Researcher: The target is a MucR family transcriptional regulator from Pseudomonadota.

Target sequence: ALSGIGSLAKPAEPELVPAVNPKRSEFPDYIICLEDGKKFKSLKRHLNVHYGLTPEEYRSKWGLARD

Starting nanobody, numbered sequentially along the chain: QVQLQESGGGLVAAGGSLRLSCAASGNISSNYIVGWYRQAPGKERELVASIGRYGYTDYADSVKGRFTISRDNAKNTVYLAMASLKPEDTAVYYCAAFDVFRRAYRGPGPDAYDYWGQGTQVTVSS

The two are predicted to dock like this:
């Protein structure tokens, strides 16, 4: 997982490429995490534990804003 | 807050067609995934088709090529067009709406964010 330490840039970071198409990642019984392609009923704990991301940071990163 | 009402069920001969409707009392377009489920006597409820917030559709293998899910956001209605019906399609069909933001992005908790219709019977005679 990539972590943001405020003083460190990620010089080799490519354009963001999600693990699956974001528009095809949400289903009745699960959601597919765009970081790794794995299926979860809820992403909050997975994002925190494995990527250090809040749900809001994740949605902002991948352009998944709620209207 | 959201109420769902199915309609369009009935008796049809094998090989026939029906179109189910799921009318919603609240806006279900931007935050909800809608799914059609069915339950035959003595069997578990199964997902038949779903349509995502961006229009992506998904189908159970048993209905691919025969059923089509679609959404009319202006009418706040989701449809299931069923063609080439078989006796094994006989079941009570339910529509359900799932609030993605509350379900996926909040921690584990009650499924208070899911809304279900009352169901409509589809019977396919052989």

Modeller: Every structure here, and every verdict on whether binding rises, falls or holds, is computed rather than measured.

Researcher: I only have budget for variants predicted to improve binding. Does Y56S qualify?

Modeller: It doesn't; predicted binding goes down. Y56, in the binder's CDR2, lies against target R24 and F27, and the serine candidate cannot be placed reliably. Serine is probably too small to cover that surface.

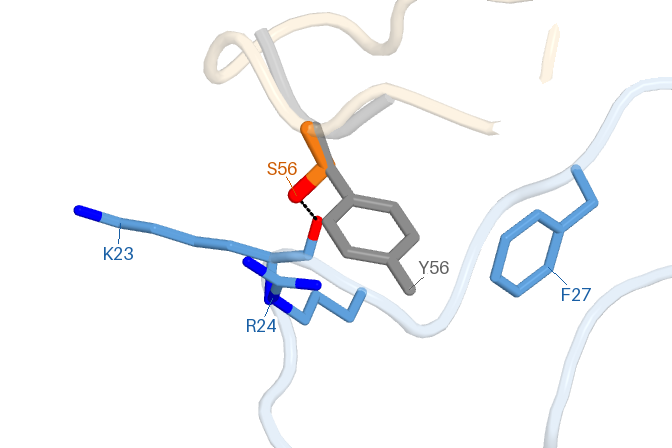
Y56S beside target K23, R24 and F27, with the old side chain gray, the new one orange and target residues blue. Each close-up shows one of several predicted models, with close polar atoms joined by dashes; some don't hold up in repeat predictions, and the text doesn't count them.

Researcher: Does R53I confer improved recognition of the target?

Modeller: No, predicted recognition worsens. R53, also in CDR2, forms a salt bridge with target E26. Isoleucine has no charge to offer that carboxylate, which may explain why the binding mode becomes uncertain.

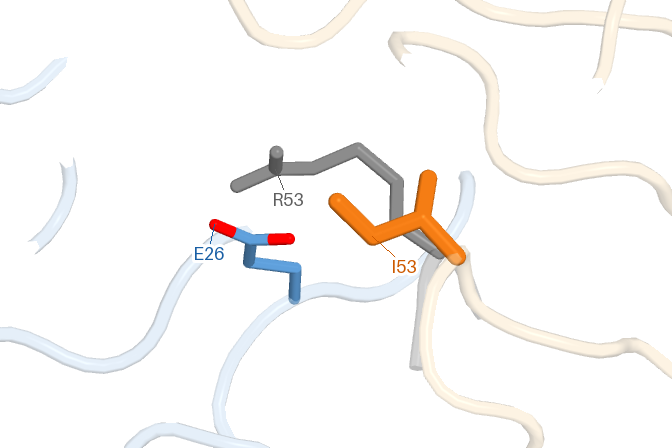
R53I near target E26, laid onto the parent's pose.

Researcher: Would R53Y make this a weaker binder?

Modeller: Yes, a weaker one in the model, again without a trustworthy pose. Tyrosine can donate a hydrogen bond, but it cannot reproduce arginine's charge pairing with target E26.

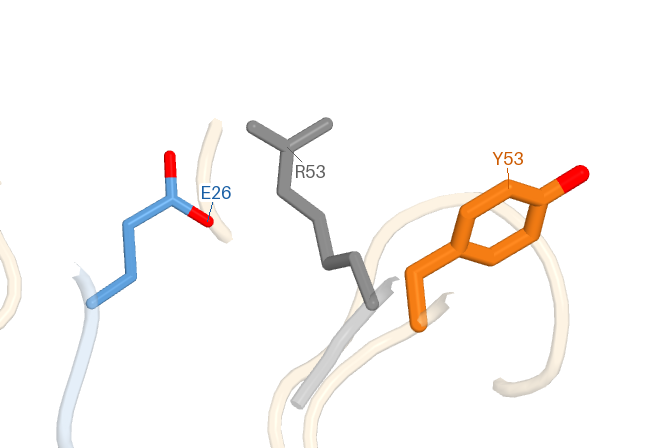
R53Y near target E26, laid onto the parent's pose.

Researcher: What happens to affinity when V100L is introduced?

Modeller: Computed affinity falls. V100, in CDR3, rests against target E26, and with leucine no dependable complex emerges. Both are hydrophobic, so the longer side chain may simply fit less well.

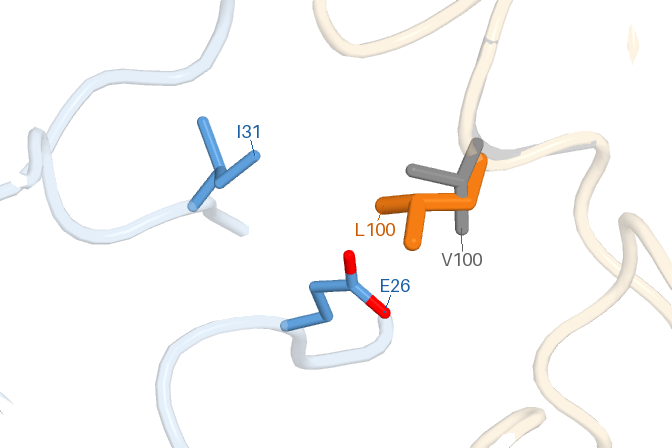
V100L with target E26 and I31.

Researcher: Consider I33S. Does it raise, lower or preserve binding?

Modeller: It is predicted to lower it. I33, in CDR1, contacts target E26, F27 and P28, while the serine candidate has no settled position. A small polar residue likely leaves that largely nonpolar stretch poorly covered.

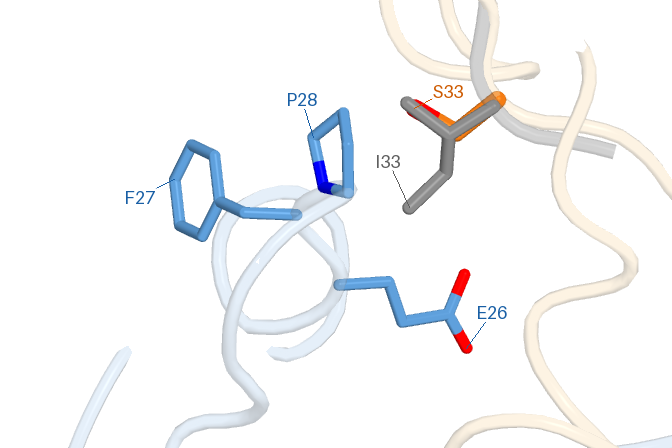
I33S with target E26, F27 and P28.

Researcher: True or false: S50Q strengthens binding.

Modeller: False; modelled binding gets weaker. S50, in CDR2, sits against target P28, and glutamine leaves the pose in doubt. There may be too little room beside the proline ring. The starting design remains the parent.

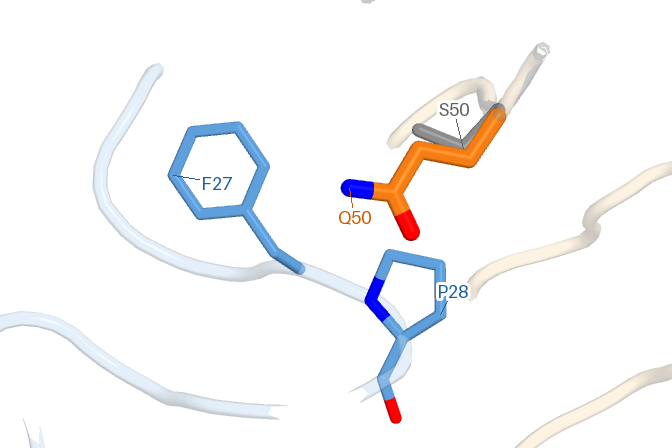
S50Q near target F27 and P28, laid onto the parent's pose.

Researcher: Does G107D earn a place in my budget?

Modeller: It does; predicted binding goes up sharply. G107, in CDR3, only grazes target S42. Aspartate forms salt bridges with target R59 and R66, and its backbone hydrogen-bonds to R66. Placing a negative charge between these arginines plausibly drives the gain.

Other contacts shift too. Binder R53 hydrogen-bonds to the backbone of target L64, binder Y54 meets that leucine, and binder Y105 hydrogen-bonds to target E26, while binder A104 loses its backbone bond to target S42. This candidate becomes the parent.

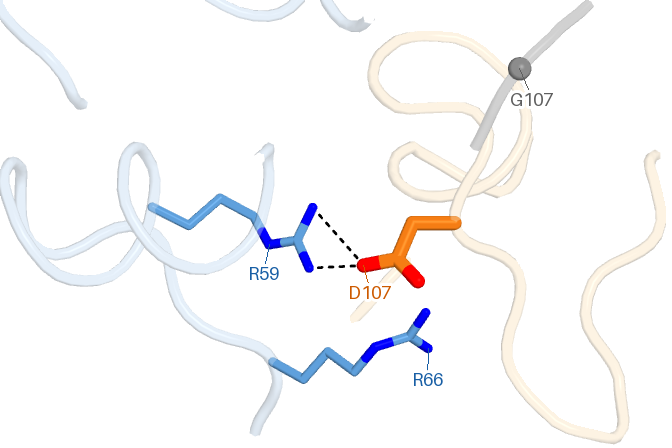
G107D with target R59 and R66, the previous binder laid onto the new pose.

Researcher: Does F101M improve recognition?

Modeller: No, it is expected to worsen. F101, in CDR3, lies against target R59, A65 and R66; methionine keeps the arginines but loses A65. Binder N31 and Y54 find new contacts with target D67 and A65, respectively, but binder R53 and Y54 release target L64, and binder D107 loses its bridge to R66. A flat ring may organize this region better than a flexible chain.

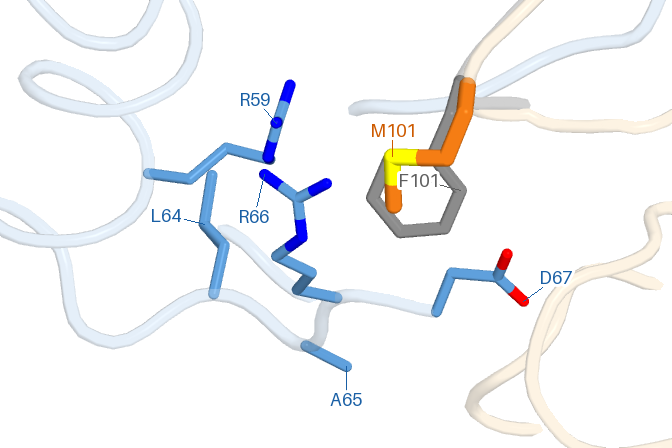
F101M with target R59, L64, A65, R66 and D67.

Researcher: Could you tell me whether Y56I weakens the binder?

Modeller: Yes, the prediction is a weaker binder. Isoleucine keeps tyrosine's contact with target R24 but no longer reaches F27. The binder also loses its hold on target L64, though its N31 picks up target R66. Together with the serine result, this suggests the position needs a ring's reach.

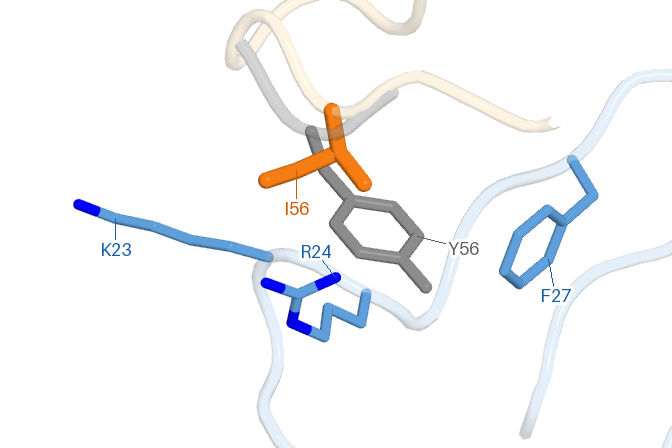
Y56I with target K23, R24 and F27.

Researcher: How does affinity respond to R53H?

Modeller: Predicted affinity falls steeply. In this parent, R53 bridges to target E26 and hydrogen-bonds to the backbone at target L64 and A65. The histidine candidate has no reliable placement. Being shorter and mostly neutral, histidine probably cannot do both jobs.

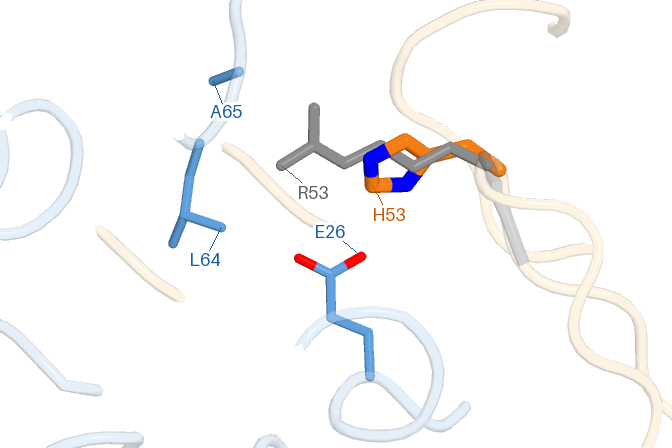
R53H with target E26, L64 and A65.

Researcher: Consider Y54F. Is binding raised, lowered or preserved?

Modeller: Raised, and by a wide margin in the model. Either ring at this CDR2 position contacts target K23 and L64, so the contacts don't explain the gain. Possibly the hydroxyl is costly to bury there. This candidate is the new parent, carrying G107D and Y54F.

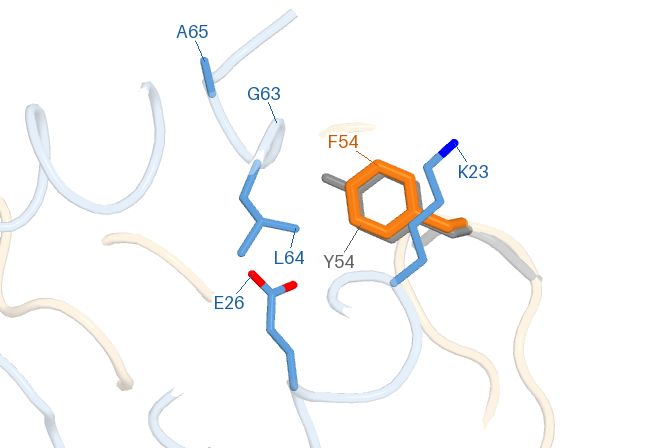
Y54F with target K23, E26, G63, L64 and A65.

Researcher: True or false: D107R strengthens binding.

Modeller: False; computed binding gets much weaker, and the pose becomes unreliable. Aspartate pairs with target R59 and R66, whereas arginine would presumably be repelled by them.

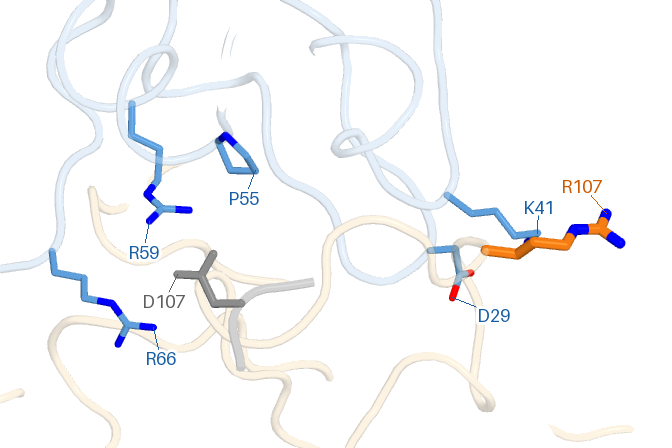
D107R near target D29, K41, P55, R59 and R66, laid onto the parent's pose.

Researcher: On my budget, does F101H qualify?

Modeller: It doesn't; expected binding drops a long way, with no convincing complex. Histidine keeps a flat ring, but a smaller, more polar one, which likely suits target A65 and the stems of R59 and R66 less well than phenylalanine.

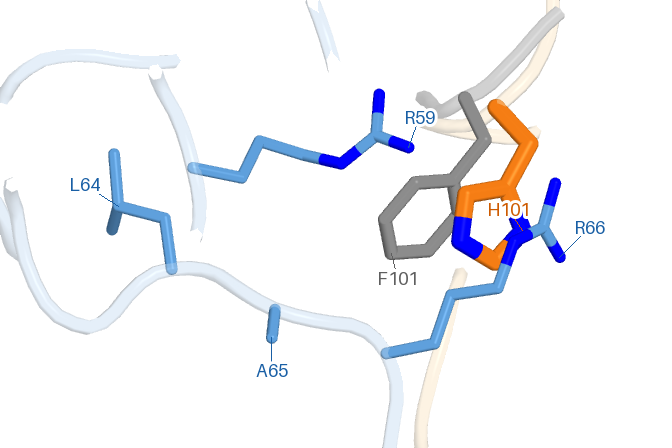
F101H near target R59, L64, A65 and R66, laid onto the parent's pose.

Researcher: Does Y105A give better recognition?

Modeller: No, modelled recognition is far worse. Y105, in CDR3, nestles among target I31, P55, Y58 and R59 and hydrogen-bonds to E26. Alanine merely brushes target K44. Its neighbors suffer too: binder R103 loses a salt bridge with target D29, and binder A104 loses target I31 and a backbone bond with L43. The tyrosine appears to anchor the loop.

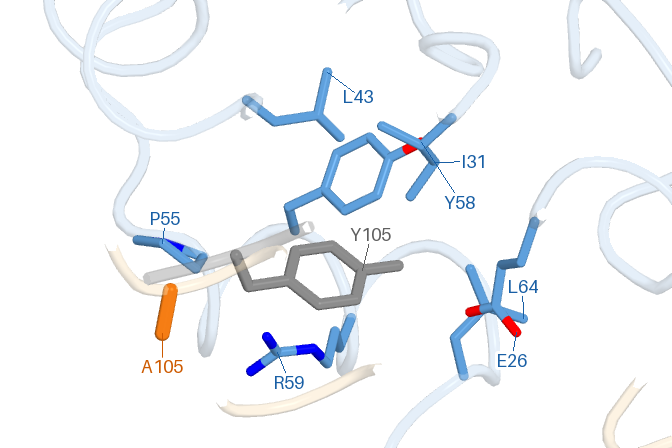
Y105A with target E26, I31, L43, P55, Y58, R59 and L64.

Researcher: Would going back with D107G make a weaker binder?

Modeller: Yes, much weaker by prediction. The bridges to target R59 and R66 give way to a glancing contact with S42, and binder R106 no longer rests against target S42 and K44. The aspartate's value thus seems to persist with binder F54 present.

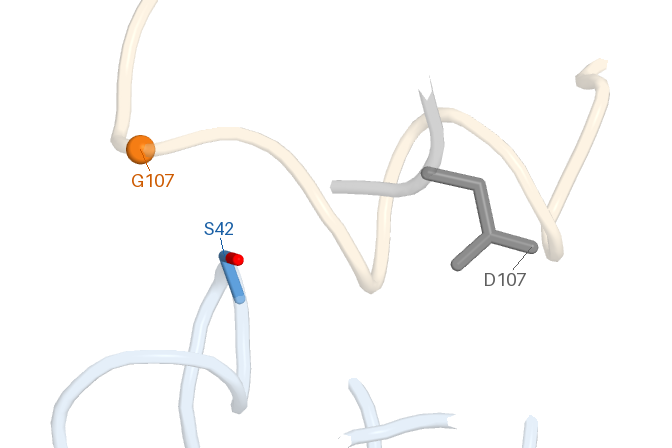
D107G near target S42, the parent laid onto the new pose.

Researcher: What does F54R do to affinity?

Modeller: Computed affinity falls heavily, and the binder's position is unclear. Phenylalanine lies against target K23 and L64; arginine would bring positive charge near the lysine and a polar group near the leucine. Both this and the tyrosine comparison suggest a preference for nonpolar surface.

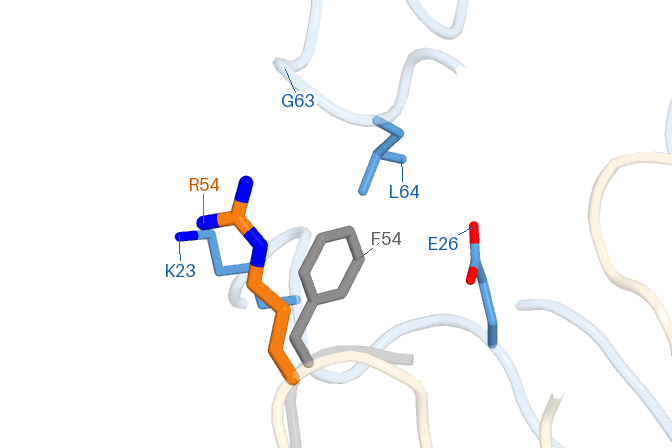
F54R near target K23, E26, G63 and L64, laid onto the parent's pose.

Researcher: Take F101Q. Does it raise, lower or preserve binding?

Modeller: It lowers predicted binding greatly and leaves no credible pose. Glutamine offers target R59, A65 and R66 neither a ring nor much hydrophobic surface. Judging by methionine and histidine as well, the site seems to want both.

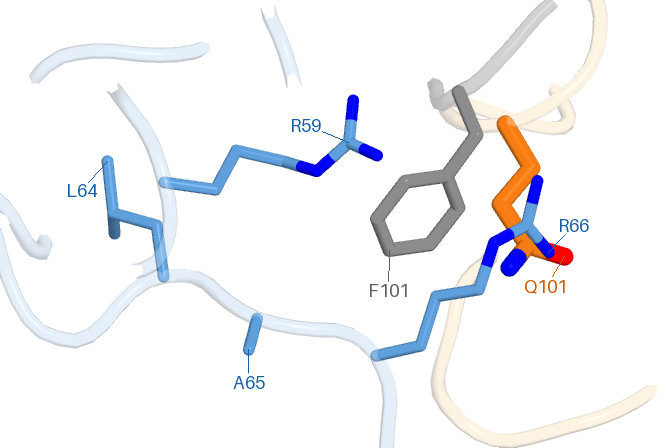
F101Q near target R59, L64, A65 and R66, laid onto the parent's pose.

Researcher: True or false: F98W strengthens binding.

Modeller: False; predicted binding is essentially unchanged. At this CDR3 position, phenylalanine and tryptophan both lie against target P28, and the larger ring apparently adds nothing. The parent keeps F98.

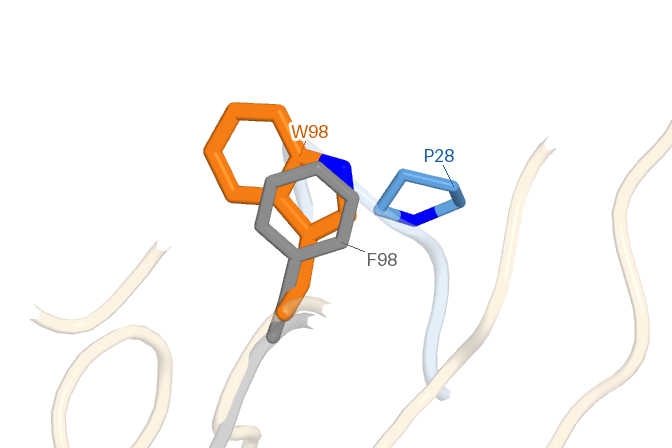
F98W with target P28.

Researcher: Is F98V worth my budget?

Modeller: It isn't; modelled binding goes down sharply. Valine scarcely reaches target P28. Binder D58 gains contact with target F27, but binder R106 no longer lies against target S42, and binder D107 loses its bridge to R66. Since tryptophan is tolerated, a large aromatic face against the proline probably steadies the loop.

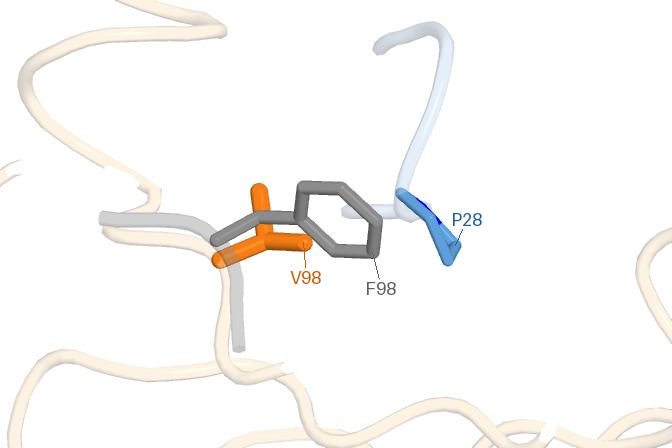
F98V with target P28.

Researcher: Which design is best overall, and what does this target want?

Modeller: The best carries Y54F and G107D. It is predicted to bind far better than the start, with a confidently modelled interface.

Its sequence: QVQLQESGGGLVAAGGSLRLSCAASGNISSNYIVGWYRQAPGKERELVASIGRFGYTDYADSVKGRFTISRDNAKNTVYLAMASLKPEDTAVYYCAAFDVFRRAYRDPGPDAYDYWGQGTQVTVSS

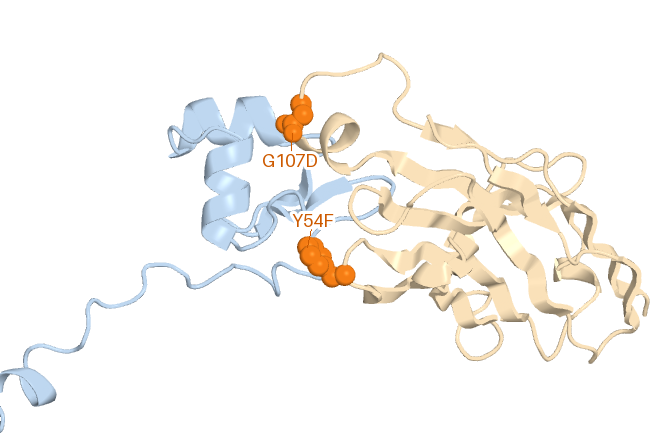
The whole final complex, with the target pale blue, the binder pale orange and the side chains that differ from the start as orange spheres.

Modeller: The predictions favor an acidic residue at binder position 107, facing target R59 and R66, and a long, positive arginine at 53, facing target E26. They favor tyrosine at 105, against target I31, P55, Y58 and R59, and phenylalanine at both 101, against R59, A65 and R66, and 54, against K23 and L64.

Along the target's loop from R24 to P28, they favor the binder's Y56, a large aromatic at 98, hydrophobic I33, and compact S50 and V100. Binder R103, A104 and R106 also contact the target, though no candidate tests them.

They argue against positive charge at binder positions 54 and 107, giving up the arginine at 53, lengthening the side chains at 50 or 100, and trading the interface rings or I33 for smaller or more polar residues.